Q: What chemical problem does this site pose for a binder?

A: The target is a DinB-like domain-containing protein from a Gemmatimonadota bacterium. Its site is largely helical and mixes glutamates and arginines with exposed hydrophobic side chains. A binder has to cover the greasy patches while leaving nearby charges either paired or in water. All structures and binding effects here are computed, with no experimental measurement behind them.

Q: The target sequence is MRLARQNTTRIERTLELFEAARLPLFTVLNGVSRKTLDWNPAPEKRGIGKICRHLFRVDVWFLKRLGITPVISRDAPGSAEEIAGRMRLIQEQIISEVSGCADDADLMRDRVSLEGEVAGARLGPDVVHIAQHYLYHLAQIVSLRRIREPEWPAPLDEWDAATRVIENQILQPVAASPDPDPEQASDAARACATELA

The starting nanobody is QVQLQESGGGLVQAGSSLRLACAATGSISSIDFVGWYRQAPGKQRGMVAIIADDGRTGYADSVKGRFTISRDNAKNTVYLQMNSLKPEDTATYYCHALEYFYSGQRIIFAGYWGQGTQVTVSS

Structure prediction before any mutation:
Amino acid sequence: MRLARQNTTRIERTLELFEAARLPLFTVLNGVSRKTLDWNPAPEKRGIGKICRHLFRVDVWFLKRLGITPVISRDAPGSAEEIAGRMRLIQEQIISEVSGCADDADLMRDRVSLEGEVAGARLGPDVVHIAQHYLYHLAQIVSLRRIREPEWPAPLDEWDAATRVIENQILQPVAASPDPDPEQASDAARACATELA
Amino acid sequence: QVQLQESGGGLVQAGSSLRLACAATGSISSIDFVGWYRQAPGKQRGMVAIIADDGRTGYADSVKGRFTISRDNAKNTVYLQMNSLKPEDTATYYCHALEYFYSGQRIIFAGYWGQGTQVTVSS
């Protein structure tokens, strides 16, 4: 018998958002050819393969900023499957770290980076930033794949599912909470603008 | 009641091997991915190995090449084989198992912690 819930915690909302943002990445990569993965639209522009490696490196960066040692697959021959497998594995570590929090306060506590030099990162907000980062690059991956594989049917159903999760995040009432932090909203906007460059 | 029971810890000399087990009991319908964490005194709990729902595995650098995570679905058990143990591997080891299921279009995660098993590696 599965557990039934009457209310949604911040841990549960964070996991739901993260899952909705990450799963379309694998749908849009499914069946992609090596030639399409390795293609770049220009020497200074990232193609799909470079975008995927970038997503992985940013996830590792966020974990280290949170004081979390990343777990990484053993070295294996390079492939499209290796790239997707590394992304999936680090994302499953993120899911485990969020779900392993004792309560919402643990999700929101200040952390010190793995090297100990930077303080103030928080697991919950950083996972929201990662989810936003995924959605931004998802659009780029879809655009690039349509250029290289014009017959590929873009999987709009996964996009619609992510939209419904975001709607629920906005429209569901939350427990009494403080006013939104304007600095975090500013940081998210800056991170998104940086990745556009 | 759903519980995870860790076993296989103990006191060993450096260079020895141990095999930890994390066995699910109760009404767990499936274990979709499992992380092994460890916590030494005065340190934060950190993941050392993960096995994903597709069977892929990952390791922290400090244990890579020495530790191997595996699962036996028939026994609903996840193992951590620890070879070439070092004094810095001394810690309480915890398994963290995740189960997910759909409620309509929503994905719900249920996470379970074991009680921990002590591993002590003497020089």

With each chain numbered sequentially, how do they meet?

A: The nanobody's CDR2 lies against target Val71 and the helix around Leu89, while CDR3 reaches Glu16, Glu19 and Ile95. CDR1 and the framework also touch the target. This design is our initial reference, and a mutant replaces the reference only by improving on it.

Q: What happens with glycine 58 to asparagine and tyrosine 59 to histidine, in CDR2?

A: Computed binding falls sharply, and no reliable pose emerges. In the reference, Gly58 grazes target Val71, Ile72, Ser73 and Leu89, while Tyr59 makes a backbone-to-backbone hydrogen bond with Ile72 and rests against Arg74. A side chain at 58 may crowd this close approach, though the histidine could also be responsible.

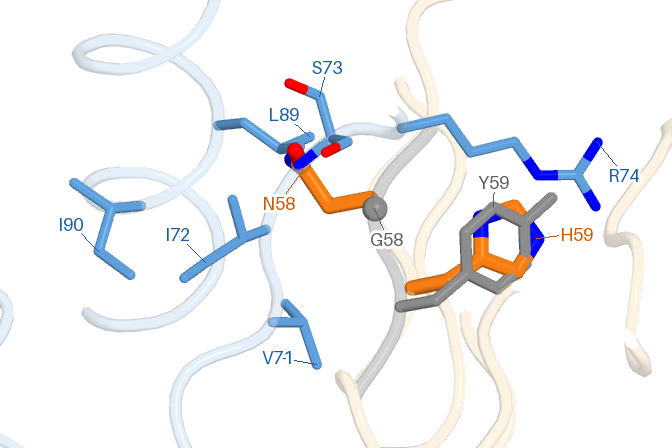
Glycine 58 to asparagine and tyrosine 59 to histidine, laid onto the reference pose near target Val71 to Arg74 and Leu89, with old side chains gray, new ones orange and target residues blue. Here and below, any dashes link polar atoms that lie close in one sampled model; the text goes by what most predictions agree on, which may be fewer bonds.

Q: And glycine 58 to glutamate, with leucine 98 to tyrosine in CDR3?

A: Computed binding drops steeply, leaving no trustworthy pose. Glutamate may bring bulk and charge into a tight spot, and tyrosine may be too large where Leu98 meets target Ser96.

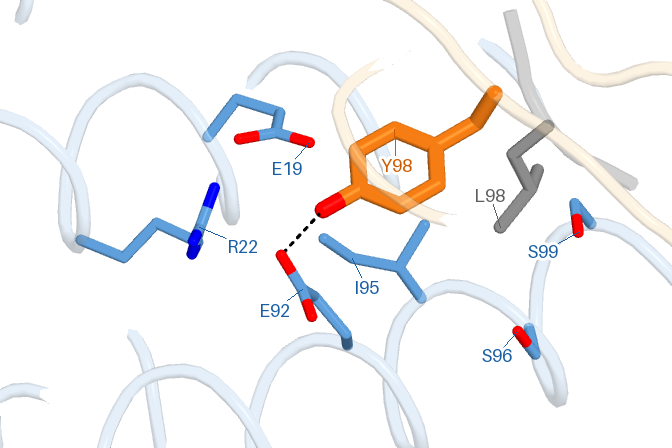
Leucine 98 to tyrosine, with target Glu92, Ile95, Ser96 and Ser99.

Q: How about isoleucine 50 to phenylalanine in CDR2 and phenylalanine 101 to tyrosine in CDR3?

A: Computed binding goes far down, and the placement becomes uncertain. Ile50 nestles among target Val71, Leu89, Glu92 and Gln93, where a rigid ring may not fit. Phe101 has no lasting target contact, making position 50 the likelier cause.

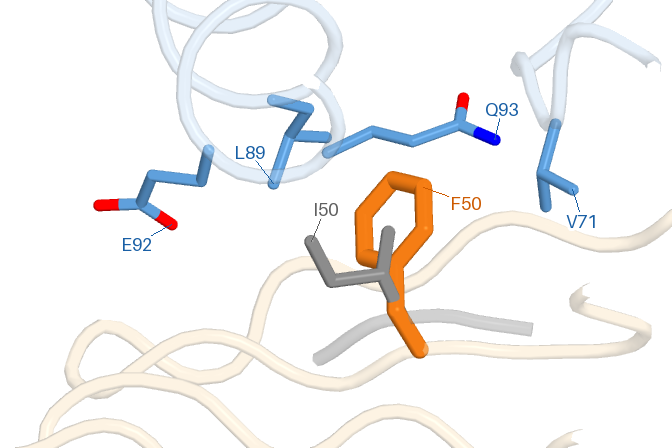
Isoleucine 50 to phenylalanine, with target Val71, Leu89, Glu92 and Gln93.

Q: What about phenylalanine 33 to tyrosine in CDR1 and arginine 106 to isoleucine in CDR3?

A: There is a large fall in computed binding. Phe33 touches target Glu92 and Ile95, but tyrosine keeps only Glu92. Ile106 still meets target Glu16, without arginine's salt bridge, and the binder's Ile50 loses Gln93. Both reduced hydrophobic cover and lost charge pairing could contribute.

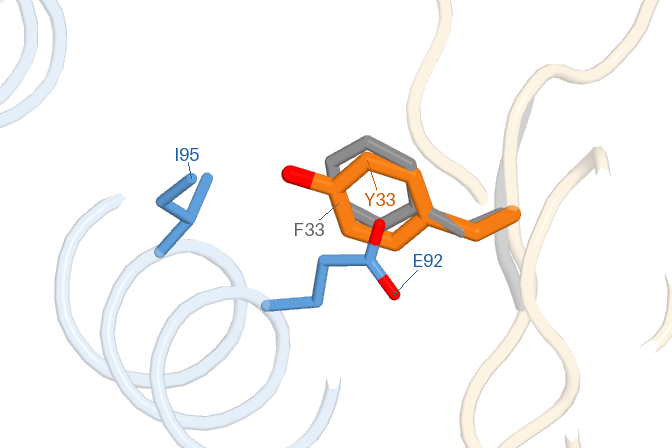
Phenylalanine 33 to tyrosine, with target Glu92 and Ile95.

Q: Suppose CDR2 takes aspartate 54 to glutamate and arginine 56 to glycine?

A: Computed binding plunges, with no dependable pose. Asp54 forms a salt bridge with target Arg88 in the reference, and Arg56 lies over Gly85. Glutamate keeps the charge but changes its reach, while glycine removes a side chain and may loosen the loop.

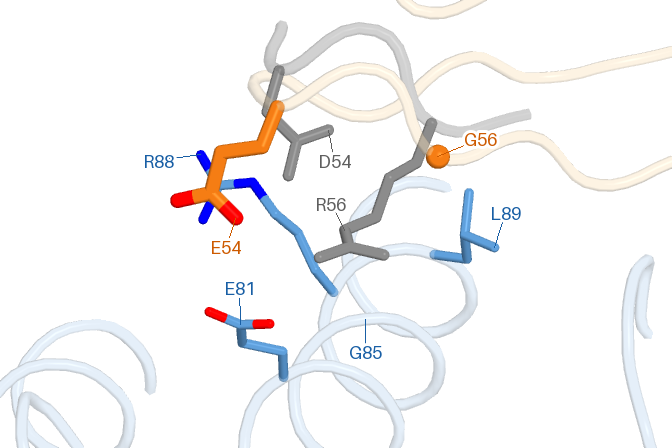
Aspartate 54 to glutamate and arginine 56 to glycine, with target Glu81, Gly85, Arg88 and Leu89.

Q: What do isoleucine 50 to valine and, in CDR3, isoleucine 107 to leucine do?

A: They lower computed binding greatly. Val50 keeps target Val71, Leu89 and Glu92 but misses Gln93, and Leu107 gives up the contact with Glu19. The binder's Phe33 also loses Glu92 and Ile95, and Tyr59 loses its backbone bond to Ile72. Small changes in shape seem to unsettle a wide area.

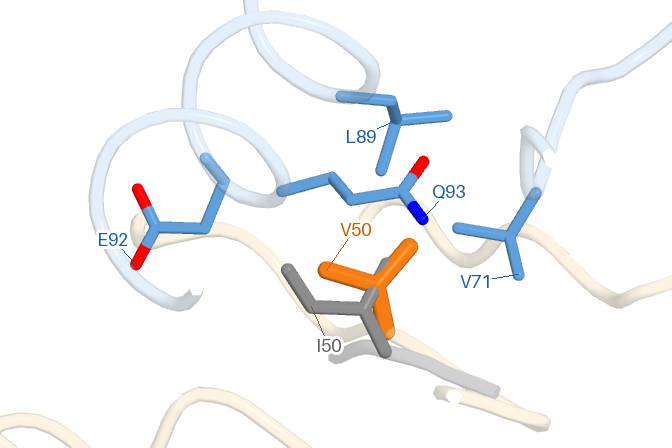
Isoleucine 50 to valine, with target Val71, Leu89, Glu92 and Gln93.

Q: And glycine 58 to leucine with phenylalanine 101 to glutamine?

A: Computed binding is much lower, and no convincing pose forms. Since Phe101 has no stable contact to lose, suspicion falls on position 58, where leucine may find too little room beside the target's Val71 loop.

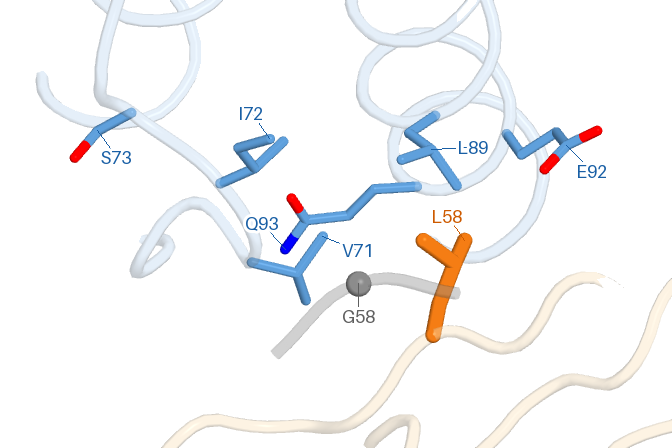
Glycine 58 to leucine, with target Val71, Ile72, Ser73 and Leu89.

Q: What about tyrosine 100 to lysine and phenylalanine 101 to leucine, in CDR3?

A: Computed binding goes up, and this mutant becomes the reference. Neither original ring has a lasting target contact, nor does Leu101, but Lys100 forms a salt bridge with target Glu19. The binder's Arg45 also gains a hydrogen bond to the backbone of target Gly100, and Leu98 reaches Ile95. A positive charge beside this acidic patch is a plausible explanation, though the mutations are not separated.

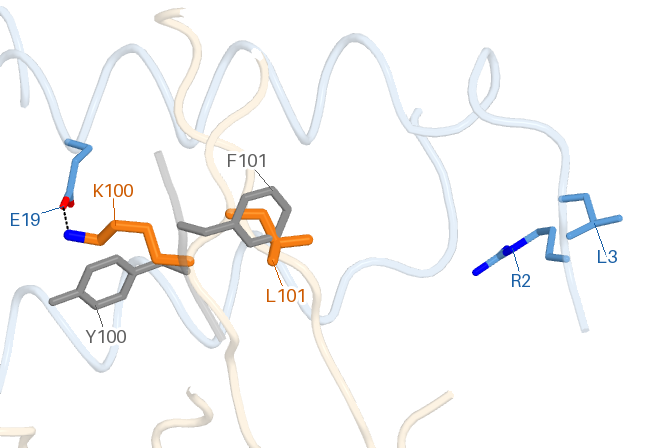
Tyrosine 100 to lysine and phenylalanine 101 to leucine, with target Arg2, Leu3 and Glu19.

Q: On that reference, how do glycine 58 to phenylalanine and, in CDR3, phenylalanine 109 to proline fare?

A: Computed binding goes down heavily, without a credible pose. A ring at 58 probably crowds the target. Proline removes the aromatic cover over target Leu15, Glu19 and Ile95, and may also distort the loop.

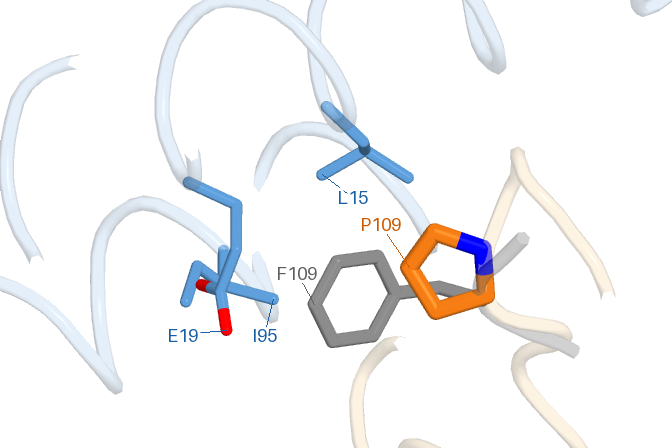
Phenylalanine 109 to proline, laid onto the reference pose beside target Leu15, Glu19 and Ile95.

Q: And isoleucine 50 to valine together with arginine 106 to isoleucine?

A: The drop in computed binding is large, and the pose is unresolved. Valine shortens the side chain touching target Val71, Glu92 and Gln93, while isoleucine cannot keep the salt bridge to Glu16. Both mutations appear in earlier unfavorable pairs, but neither appears alone.

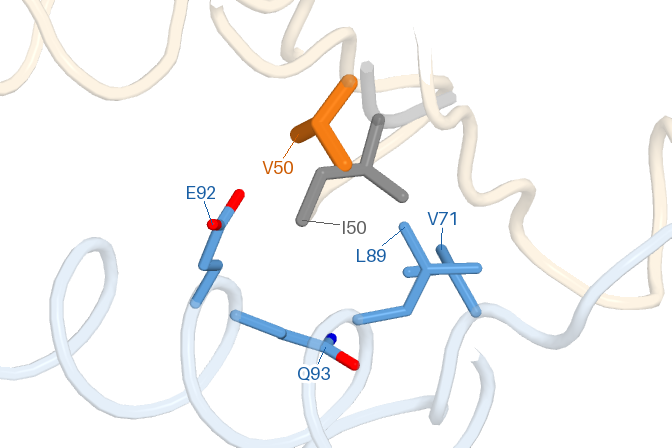
Isoleucine 50 to valine, laid onto the reference pose beside target Val71, Leu89, Glu92 and Gln93.

Q: What comes of alanine 52 to leucine in CDR2 and alanine 110 to leucine in CDR3?

A: Computed binding rises, so both carry forward in a new reference. Ala52 only brushes target Leu89 and Glu92, whereas Leu52 settles against them and Arg88. It probably fills spare room between a leucine and the nonpolar stems of charged side chains. Position 110 makes no steady contact either way, although an indirect effect is possible.

Elsewhere, the binder's Asp53 trades an unfavorable approach to Glu92 for a salt bridge with Arg88, Phe33 gains Ser96, and Lys100 now lies against Glu19. Ile50 loses Gln93, and Phe67 loses its backbone hydrogen bond to Arg74.

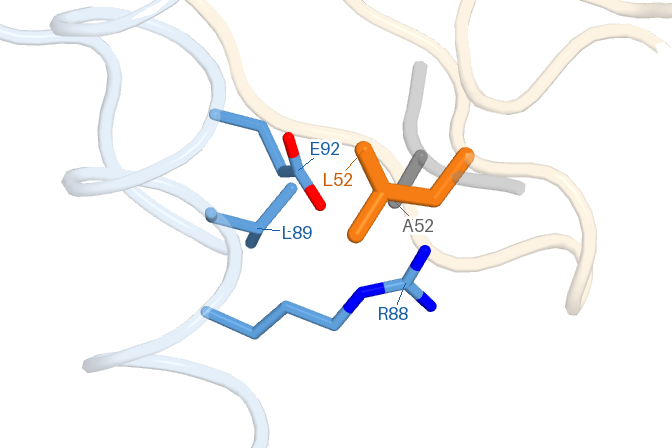
Alanine 52 to leucine, with target Arg88, Leu89 and Glu92.

Q: What about arginine 56 to serine and phenylalanine 109 to glutamate?

A: Computed binding declines sharply, and the nanobody adopts a different pose. Ser56 leaves target Gly85 and merely skims Ala42 and Lys45. Glu109 abandons Leu15, Glu16, Glu19 and Ile95 for a salt bridge and backbone hydrogen bond with Arg146. An acid plausibly suits the original greasy, acidic patch poorly.

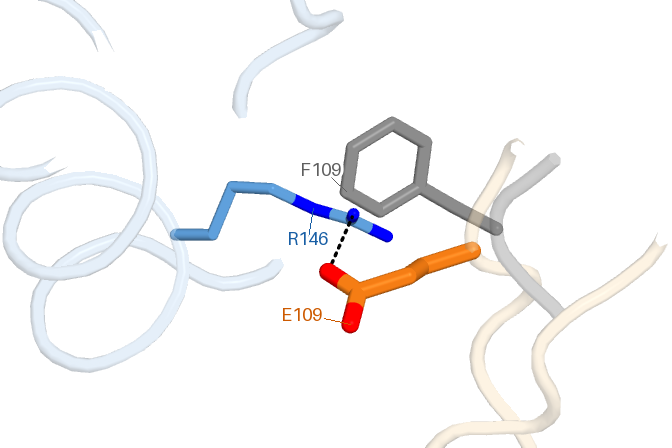
Phenylalanine 109 to glutamate near target Arg146, with the old binder laid onto the new pose.

Q: And phenylalanine 33 to tyrosine with tyrosine 102 to glutamate in CDR3?

A: Computed binding ends up far lower, with a shifted pose. Tyr33 hydrogen-bonds to target Ser96 but loses Glu92 and Ile95. Tyr102 hydrogen-bonds to Glu19 and leans on it and Leu23; glutamate keeps none of this, perhaps repelled by Glu19. The binder's Ile50 also loses Glu92, Tyr59 its bond to Ile72, and Lys100 its packing against Glu19.

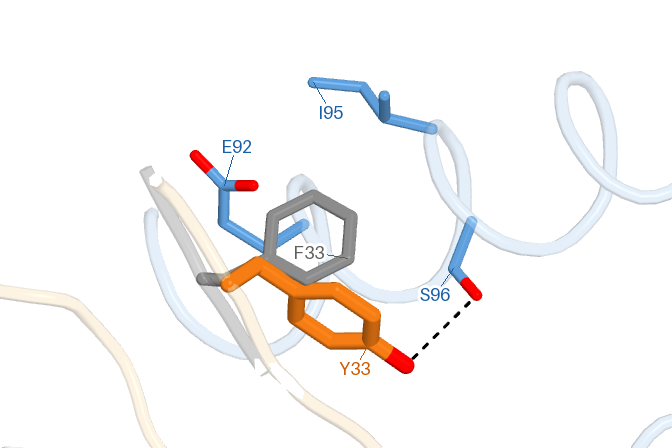
Phenylalanine 33 to tyrosine, with target Glu92, Ile95 and Ser96.

Q: How do arginine 56 to glutamine and arginine 106 to serine compare?

A: Computed binding goes down, though less drastically. Gln56 keeps target Gly85, adds Leu89 and removes a positive charge near Arg88. Arg106 only grazes Glu16 in this reference, as does serine. These local changes do not explain the decline. Indirect effects might: the binder's Tyr59 switches its backbone bond from Ile72 to Val71, while Ile107 and Phe109 lose their contacts with Glu16.

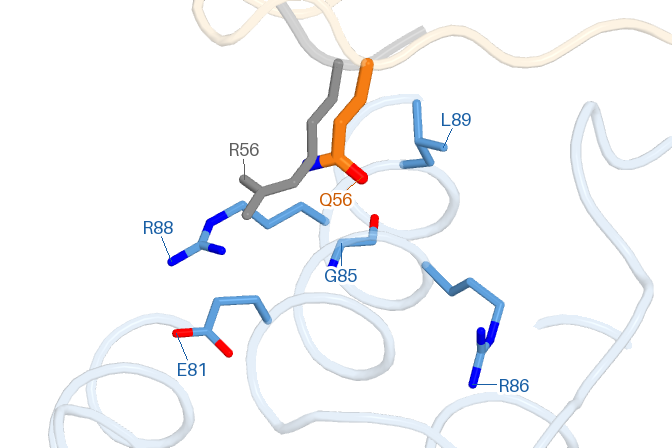
Arginine 56 to glutamine, with target Gly85, Arg88 and Leu89.

Q: What about aspartate 53 to serine and threonine 57 to serine, in CDR2?

A: Computed binding is essentially unchanged, so the reference stays. Asp53's salt bridge to target Arg88 disappears, as does Asp54's. Position 57 stays in light contact with Ser73 and Leu89 and now brushes Arg74. Those bridges may contribute little, perhaps because water competes for the charges.

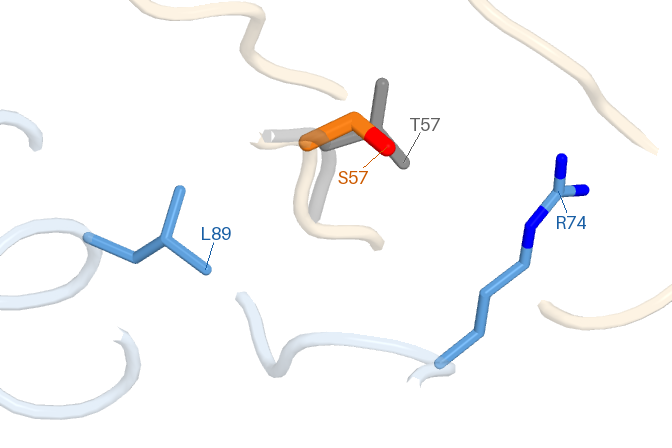
Threonine 57 to serine, with target Arg74 and Leu89.

Q: Which design comes out best overall?

A: The one with alanine 52 to leucine, tyrosine 100 to lysine, phenylalanine 101 to leucine and alanine 110 to leucine. Its computed binding is far above the start, and its interface is predicted with confidence. Its sequence is QVQLQESGGGLVQAGSSLRLACAATGSISSIDFVGWYRQAPGKQRGMVAIILDDGRTGYADSVKGRFTISRDNAKNTVYLQMNSLKPEDTATYYCHALEKLYSGQRIIFLGYWGQGTQVTVSS

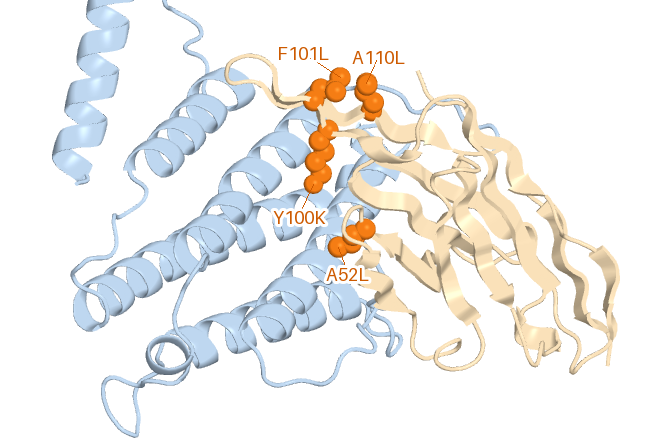
The final complex, with the target pale blue, the binder pale orange and side chains that differ from the start as orange spheres.

Q: What does this target want from a binder?

A: The predictions favor closely fitted hydrophobic side chains: Ile50 and Leu52 over the target's Val71, Leu89 and Glu92, and Phe33, Leu98 and Phe109 around Ile95. Near target Glu19 they favor positive Lys100, the hydrogen-bonding ring of Tyr102, and Ile107. They also favor keeping Gly58 and Tyr59 beside the Ile72 loop, and the framework's Tyr37 against Ser96 and Glu97. Salt bridges to Arg88 look dispensable.

Because the mutations come in pairs, individual preferences remain inferences. The predictions argue against a side chain at 58, resizing 50, a hydroxyl at 33, acids at 102 or 109, proline at 109, and replacing the arginines at 56 or 106.